A binder for this site on the bacterial protein XoxI has to cover nonpolar side chains that lie among acidic ones, on a surface built from helix, strand and loop. Burying nonpolar groups is favorable, but taking water from a carboxylate is costly unless a polar partner replaces it. The binder here is a nanobody, numbered sequentially along its chain, as is the target. All structures and all verdicts on binding come from computation, with nothing measured.

Target sequence: MASTSVSRLVPASPERVWKLIGGFGSLPDWLPYICESTLLEGGRVRQLKNPDGDVIIERLVDFDDTERRYSYAIAQAPFPVVDYISTLRVHSITGRDDTAEVQWSGRFVPDGATDEEVVTLFTDIYRDGLDSLHKALG

Starting nanobody: QVQLVESGGGLVQPGGSLRLSCVDSRSDFFAYYMNWYRQAPGKERELVAALNILIGSDYADSVKGRFTISRDNAKNTVYLQMRDLKPEDTAVYYCNLQIGSDPDSGPWGQGTQVTVSS

Computed backbone of the complex, before any changes:
Amino acid sequence: MASTSVSRLVPASPERVWKLIGGFGSLPDWLPYICESTLLEGGRVRQLKNPDGDVIIERLVDFDDTERRYSYAIAQAPFPVVDYISTLRVHSITGRDDTAEVQWSGRFVPDGATDEEVVTLFTDIYRDGLDSLHKALG
Amino acid sequence: QVQLVESGGGLVQPGGSLRLSCVDSRSDFFAYYMNWYRQAPGKERELVAALNILIGSDYADSVKGRFTISRDNAKNTVYLQMRDLKPEDTAVYYCNLQIGSDPDSGPWGQGTQVTVSS
């Protein structure tokens, strides 16, 4: 079992951030390499496509609108892991209502790669994604 | 301990086509970026095409529309399809896996020679 977590401050209120990223189908709105997100199974599954037409399929595991977080698992993706669970969460900052902290984290079992390789992979994915979010909000 | 093996190079006339292959010795074949570079004699190594596990493909301006990078997961192989080859495409072509954000962090293949001559 390995894990990683990345956080980034963004120049928007927690409510504004959650309005952008809190929908399970909303990745195309803030990740430019996700061209399409199709909701399936009543909204519990998202099928994601990139510009080349490559497909990733993910399943919603937990959703909490009050805490501004959701968790998801992989149904189909080219990553060297099993038992993948990831969480996207928006934190408020005490004394700052125009700023939020966004946390993207994952737990997984490396499969066919070392712990360090998989931790590096998802750390880079989460960091690059949160950098894109920052640009979308700034 | 990833070992990369390129193949598919050769001598071809201008306007011709070649398909390069890069085979990963590990059966779980992954990387954040899979890259093709080339190096002509007396020149610096240059990035030709990149395939990111999430973002997809990107190309150097000099090869856009002529070269296509692709992946076959069943064969653990990355391809570079080169069309409309020109003498300036003559080089040794290398594949490279980039695990992290540092392009020099991953293993390199030995290279395959592409020669385009009239």

In the starting model, CDR1 places Phe30 against the target's Pro80 and Ala113, and Tyr32 along a target helix. CDR2 meets the target's Tyr33, Pro78 and Phe79. Each design is made from, and compared with, the best so far, called the template. Substitutions are always in the nanobody.

With Phe30→Trp, predicted affinity rises. The indole keeps the contacts with the target's Pro80 and Ala113, extends to Glu117 and Leu121, and hydrogen-bonds to the backbone of Gly112. A broader ring with an NH donor apparently suits this partly polar patch, even though the nanobody's Arg26 loses its salt bridge to Glu117. This design becomes the template.

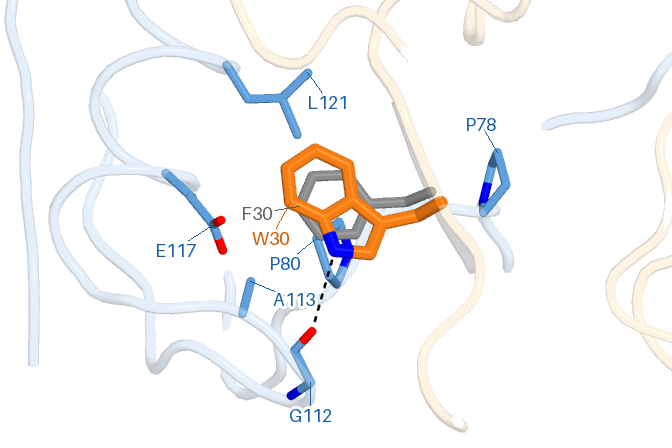
Phe30→Trp near the target's Pro80, Gly112, Glu117 and Leu121, with the old side chain gray, the new one orange and target residues blue. Each close-up shows one of several predicted models, with close polar atoms joined by dashes; the text follows the consensus of the predictions, so the two can differ.

Combining Tyr32→Leu, Ile53→Leu and Ser57→Arg gives a much poorer predicted binder, which cannot be placed reliably on the target. In the template, Tyr32 lies against the target's Leu121, Asp124 and Ile125 and hydrogen-bonds to Asp128, Ile53 touches Pro78 and Phe79, and Ser57 hydrogen-bonds to Asp52. Any of these could be the critical loss.

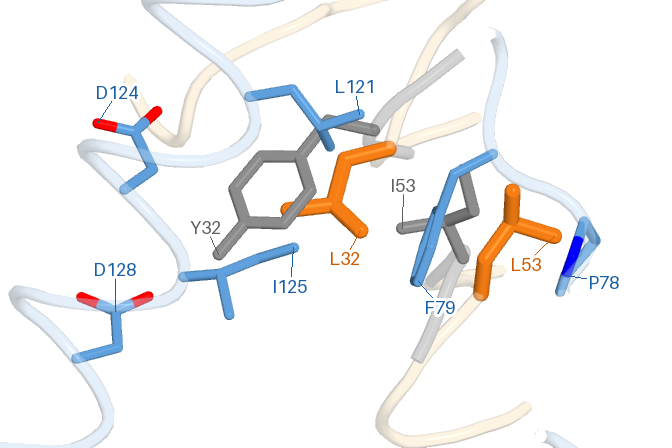
Tyr32→Leu and Ile53→Leu, with the target's Pro78, Phe79, Leu121 and Ile125.

Leu54→Phe is predicted to impair binding. The ring retains leucine's contacts with the target's Tyr33, Phe79 and Ile125 and adds Ile34 and Ile56. However, the backbone hydrogen bond to Asn50 shifts to the nanobody's Ile53, and Trp30 loses its hold on Gly112, Ala113 and Glu117. The extra bulk probably reseats the binder at the expense of CDR1.

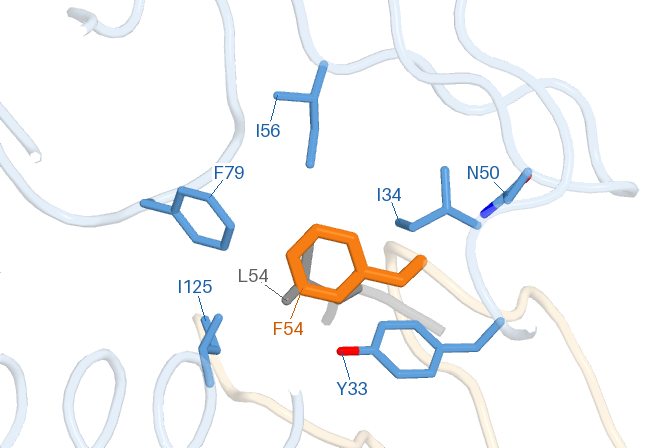
Leu54→Phe among the target's Tyr33, Ile34, Ile56, Phe79 and Ile125.

When Leu54→Thr is paired with Ser101→Gly, the modelled interface deteriorates sharply, and no dependable binding mode emerges. Threonine would bring a hydroxyl into leucine's largely nonpolar surroundings. Glycine could loosen CDR3 where the Ser101 backbone hydrogen-bonds to the target's Asp124. The two effects cannot be separated.

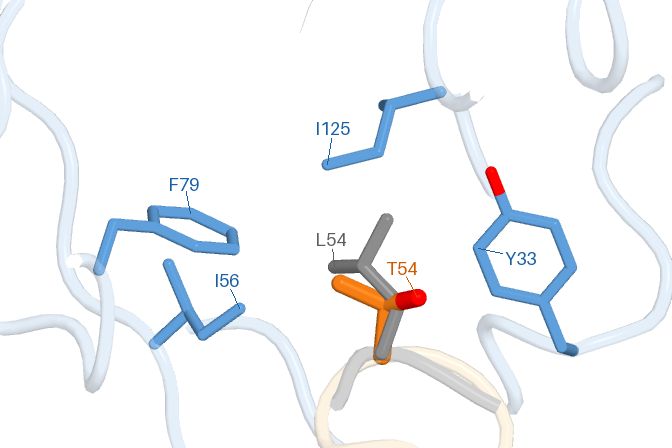
Leu54→Thr laid onto the template's pose, near the target's Tyr33, Phe79 and Ile125.

The predicted effect of Gly56→Thr with Ser101→Tyr is strongly negative, again leaving the binder's position uncertain. Gly56 only grazes the target's Asn50, Asp52 and Asp54, but a branched side chain may not fit there. The tyrosine, introduced beside the target's Asp124, could also contribute.

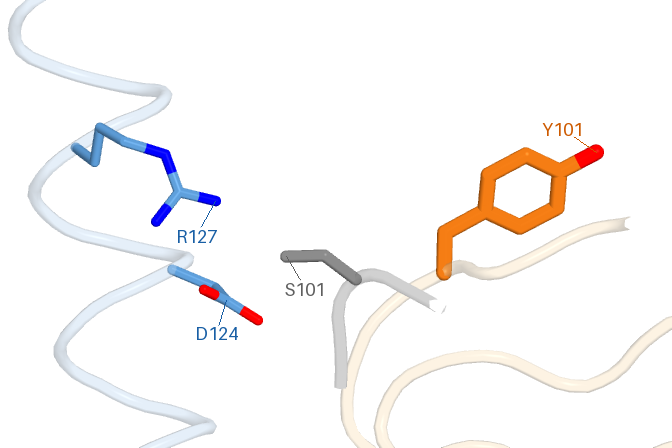
Ser101→Tyr laid onto the template's pose, beside the target's Asp124 and Arg127.

Together, Tyr32→Trp, Leu54→Thr and Ser101→His make predicted affinity fall steeply. They remove the hydroxyl that bonds to the target's Asp128, put a polar group near Phe79 and Ile125, and add a ring beside Asp124. No trustworthy complex shows the new contacts. Thr54 has now featured in both designs that change leucine to a polar residue, which makes it suspect without isolating it.

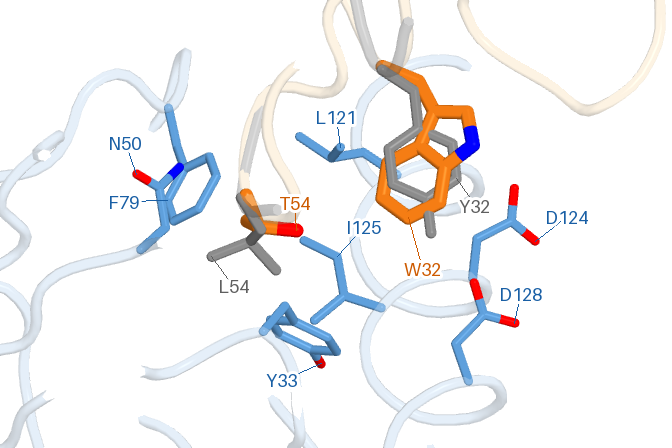
Leu54→Thr and Tyr32→Trp, with the target's Tyr33, Phe79, Ile125 and Asp128.

The design with Asp28→Lys and Leu54→Val is a better predicted binder. Aspartate touched the target's Gly112, whereas lysine also reaches Pro80 and forms a salt bridge with Asp111. Valine preserves leucine's contacts with Tyr33, Phe79 and Ile125 and the backbone bond to Asn50. The charge reversal is a plausible source of the gain, though it is not tested alone. Since valine resembles threonine in shape, its acceptance also hints that position 54 prefers a nonpolar group. Both substitutions enter the template.

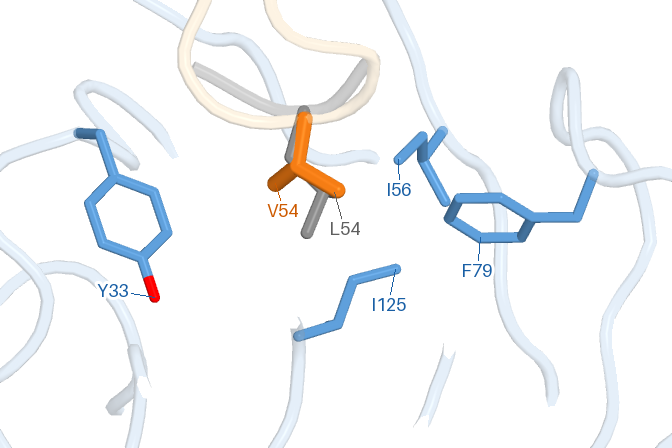
Leu54→Val beside the target's Tyr33, Ile56, Phe79 and Ile125.

Asp58→Glu with Ser101→Lys leaves predicted affinity essentially unchanged. Neither acid at position 58 makes lasting contact with the target. Where Ser101 only brushes Asp124 in this template, lysine lies against it, bonds to it through the backbone and forms a salt bridge with Asp128. An exposed ion pair may do little more than repay the cost of desolvating and ordering a flexible side chain. The template is retained.

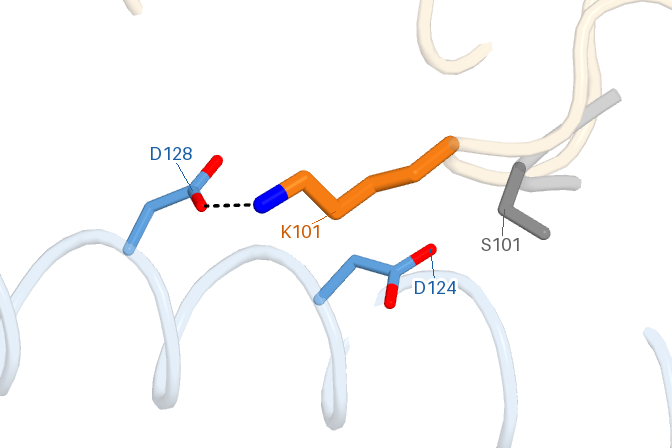
Ser101→Lys with the target's Asp124 and Asp128.

With Phe29→Ser, Ile55→Arg and Ile99→Trp, the modelled interface improves. Position 29 has no stable target contact before or after. Arginine keeps isoleucine's contact with the target's Tyr33 and adds a salt bridge to Asp128, which loses its hydrogen bond from Tyr32. Trp99 exchanges contact with Glu117 for a light touch on Thr120 and Leu121, while Ser101 bonds to Asp124. Arginine seems well suited to a spot between an aromatic ring and a carboxylate, but the gain belongs to the set, and all three are carried forward.

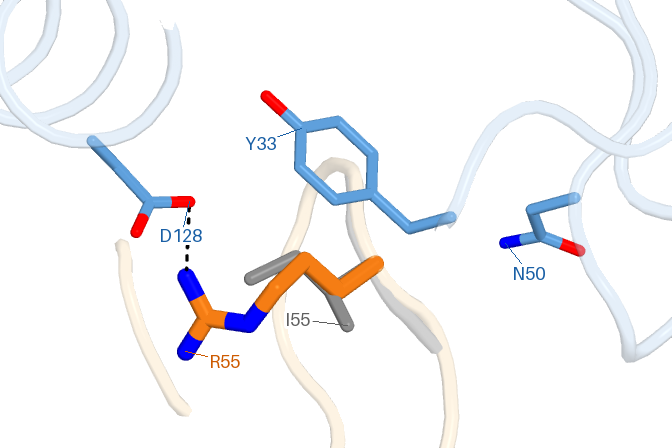
Ile55→Arg near the target's Tyr33, Asn50 and Asp128.

Tyr32→Trp, Trp99→Leu and Ser101→Asp together yield a poorer predicted binder. Trp32 scarcely reaches the target's Leu121 and gives up Asp124 and Ile125, while Leu99 turns to Glu117. Asp101 pairs with the target's Arg127 but sets a negative charge next to Asp124, where serine offered hydrogen bonds. The Lys28 salt bridge also disappears. Lost packing and repulsion may both contribute.

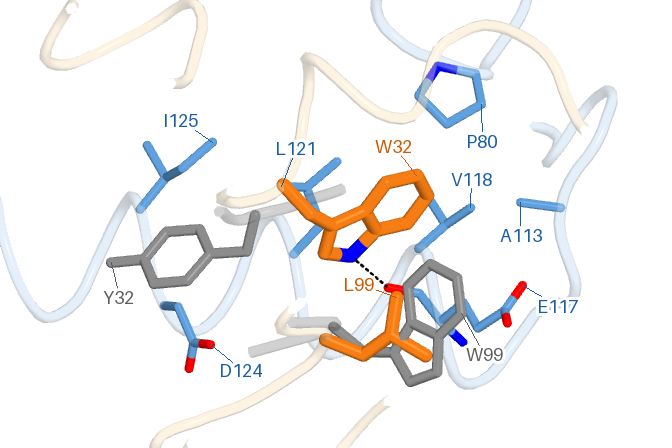
Tyr32→Trp and Trp99→Leu, with the target's Glu117, Leu121, Asp124 and Ile125.

Tyr32→Asp alone is predicted to impair binding severely. Aspartate still touches the target's Leu121, but it no longer covers Ile125 and brings like charge close to Asp124. The backbone bond from Ser101 to Asp124 goes too. This position apparently needs to cover the helix without repelling its acids.

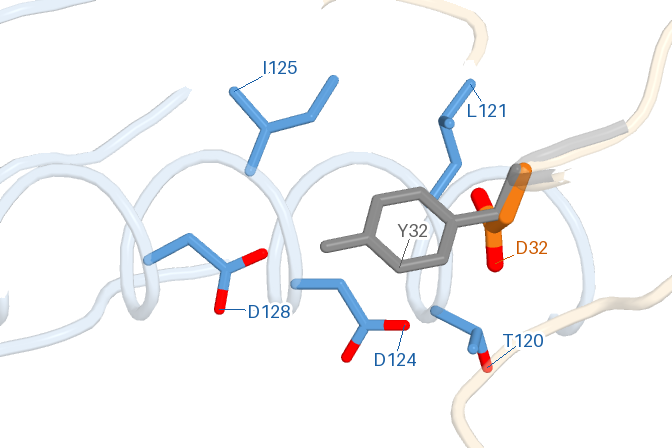
Tyr32→Asp against the target's Leu121, Asp124, Ile125 and Asp128.

After Trp99→Gly, predicted affinity drops sharply. Tryptophan makes only glancing contact with the target's Thr120 and Leu121, and glycine makes none that persists, so the contacts hardly explain a loss this large. A side chain here may support the shape of CDR3, which glycine would leave more flexible.

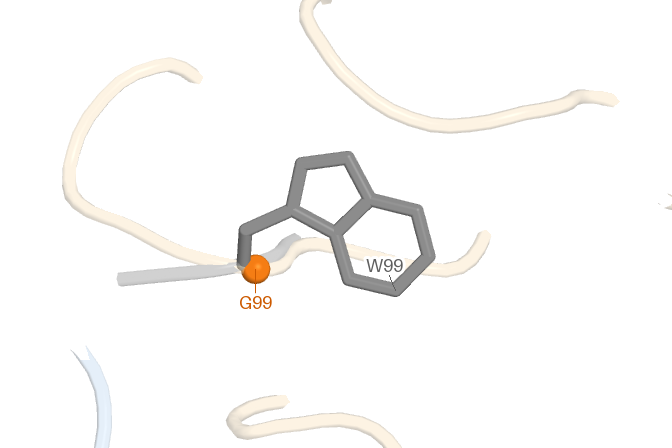
Trp99→Gly, with no target residue close enough to be drawn.

The pair Tyr32→Trp and Arg55→Asn has a strongly negative predicted effect. This time Trp32 spans the target's Leu121, Asp124, Ile125 and Asp128. Asn55 still meets Tyr33 but cannot form the salt bridge to Asp128, and Ser101 loses its backbone bond to Asp124. The missing charge is a likely cause, although every design containing Trp32 has fallen short of its template.

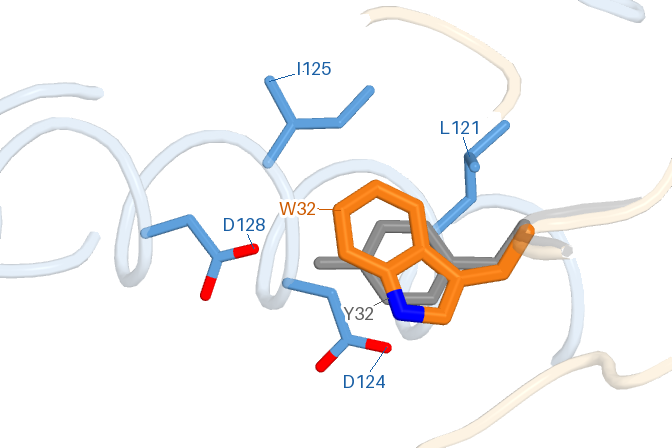
Tyr32→Trp along the target's Leu121, Asp124, Ile125 and Asp128.

Restoring two starting residues, by Trp30→Phe and Val54→Leu, makes the modelled interface deteriorate. Leucine has the same target partners as valine, whereas phenylalanine loses Leu121 and the hydrogen bond to Gly112. Other contacts rearrange, with Tyr32 regaining its bond to Asp128 and Ile53 leaving Pro78. The result agrees with the earlier benefit of Trp30 alone, though Leu54 may share responsibility.

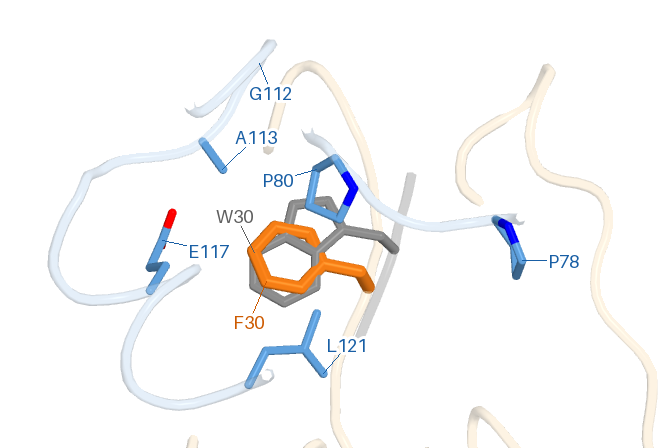
Trp30→Phe near the target's Pro80, Gly112, Glu117 and Leu121.

With Tyr32→Leu and Ile53→Thr, the nanobody is a far poorer predicted binder. Leu32 keeps the target's Leu121 and Asp124 but not Ile125. Thr53 keeps Pro78 and Phe79 but loses Leu121, which isoleucine touches in this template. The Trp30 bond to Gly112 and the Ser101 backbone bond to Asp124 also vanish, suggesting that thinner nonpolar packing unsettles the neighboring contacts.

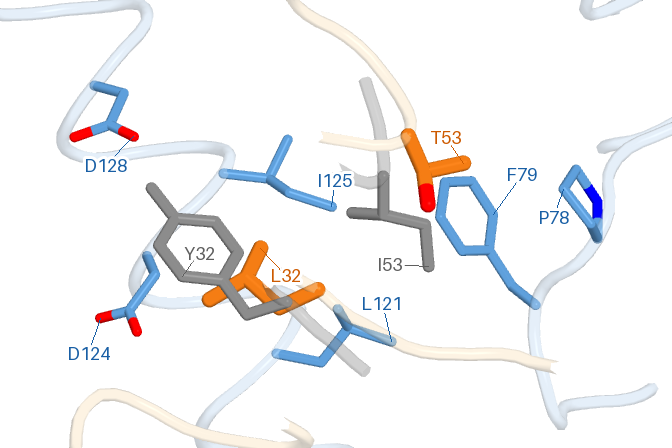
Ile53→Thr and Tyr32→Leu, with the target's Pro78, Phe79, Leu121 and Ile125.

Gly56→Ser causes a large fall in predicted affinity. Glycine skims the target's Asn50, Asp52 and Asp54, while serine rests against Pro51. Tyr32 loses Ile125, and new hydrogen bonds from Lys28, Tyr32 and Arg55 do not compensate. The loop may need glycine's small size or its backbone freedom, either of which would also fit the earlier result with Thr56.

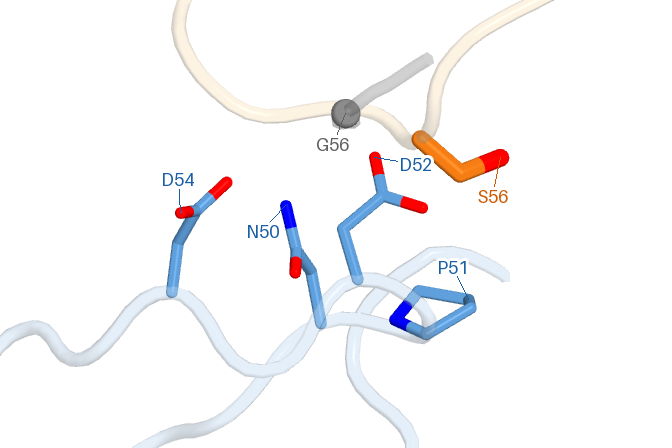
Gly56→Ser beside the target's Asn50, Pro51, Asp52 and Asp54.

For Ser57→Gly with Ser101→Leu, the predicted effect is negative. Both positions keep their backbone hydrogen bonds, to the target's Asp52 and Asp124 respectively, but both lose the bond made by the serine hydroxyl. Leucine lies against Asp124 instead, probably a poor exchange beside a carboxylate. How the loss divides between them is unknown.

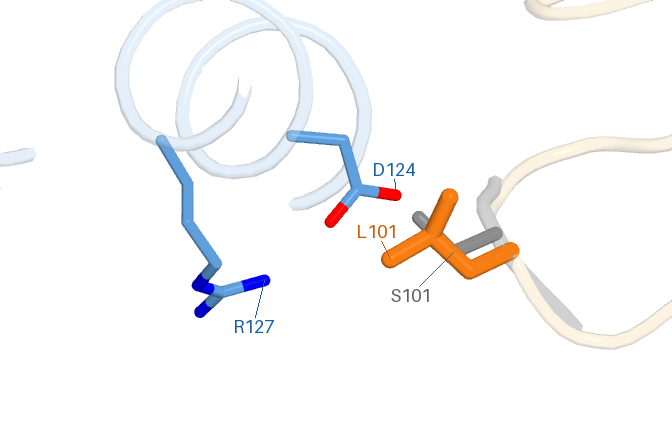
Ser101→Leu near the target's Asp124 and Arg127.

Gly100→Tyr is predicted to impair binding. Glycine only skirts the target's Thr120 and Asp124. Tyrosine lies along Asp124, Arg127, Asp128 and Asp131, bonding to Asp124 through its backbone and to Asp131 as well, while Ile53 loses Pro78. The added contacts do not explain the decline; covering charged residues may cost more than it returns.

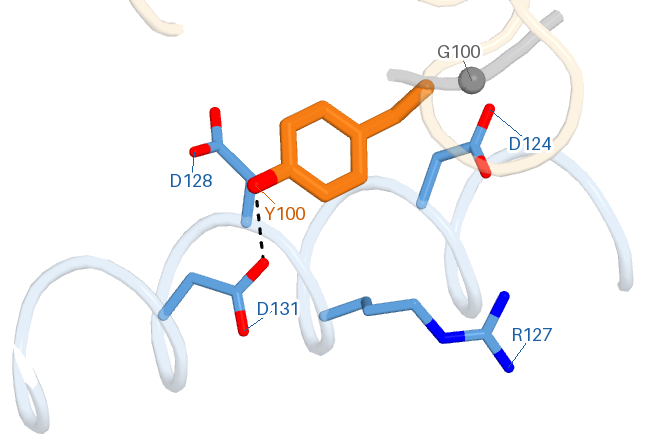
Gly100→Tyr, with the old binder laid onto the new pose, beside the target's Asp124, Arg127, Asp128 and Asp131.

The best design overall therefore carries Asp28→Lys, Phe29→Ser, Phe30→Trp, Leu54→Val, Ile55→Arg and Ile99→Trp. It is a far better predicted binder than the starting nanobody, and its interface is modelled with confidence.

Final sequence: QVQLVESGGGLVQPGGSLRLSCVDSRSKSWAYYMNWYRQAPGKERELVAALNIVRGSDYADSVKGRFTISRDNAKNTVYLQMRDLKPEDTAVYYCNLQWGSDPDSGPWGQGTQVTVSS

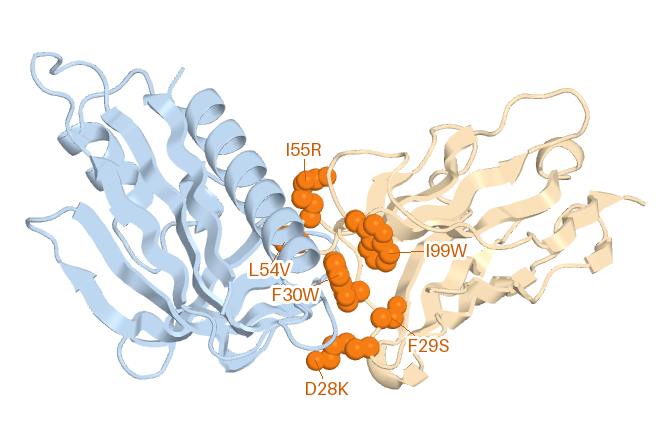
The whole final complex, with the target pale blue, the binder pale orange and side chains that differ from the start as orange spheres.

Against XoxI, the predictions favor a closely fitted nonpolar center with polar partners for the surrounding acids. The center is carried by Trp30, which spans the target's Pro80 to Leu121 and bonds to Gly112, by Tyr32 on the Leu121–Ile125 helix, and by compact aliphatic residues at 53 and 54 against Phe79 and its neighbors. Around it, the favored design places Lys28 at the target's Asp111, Arg55 at Asp128, and the hydroxyls of Ser57 and Ser101 at Asp52 and Asp124, although these preferences rest on combined substitutions.

The predictions also favor keeping glycine at 56 and 100 and a substantial side chain at 99, despite their slight contacts. They argue against negative charge beside the target's Asp124, an aromatic ring at 54 and, less certainly, polar groups at 53 or 54. Added contacts alone are a poor guide, since several designs gain them with no rise in predicted affinity.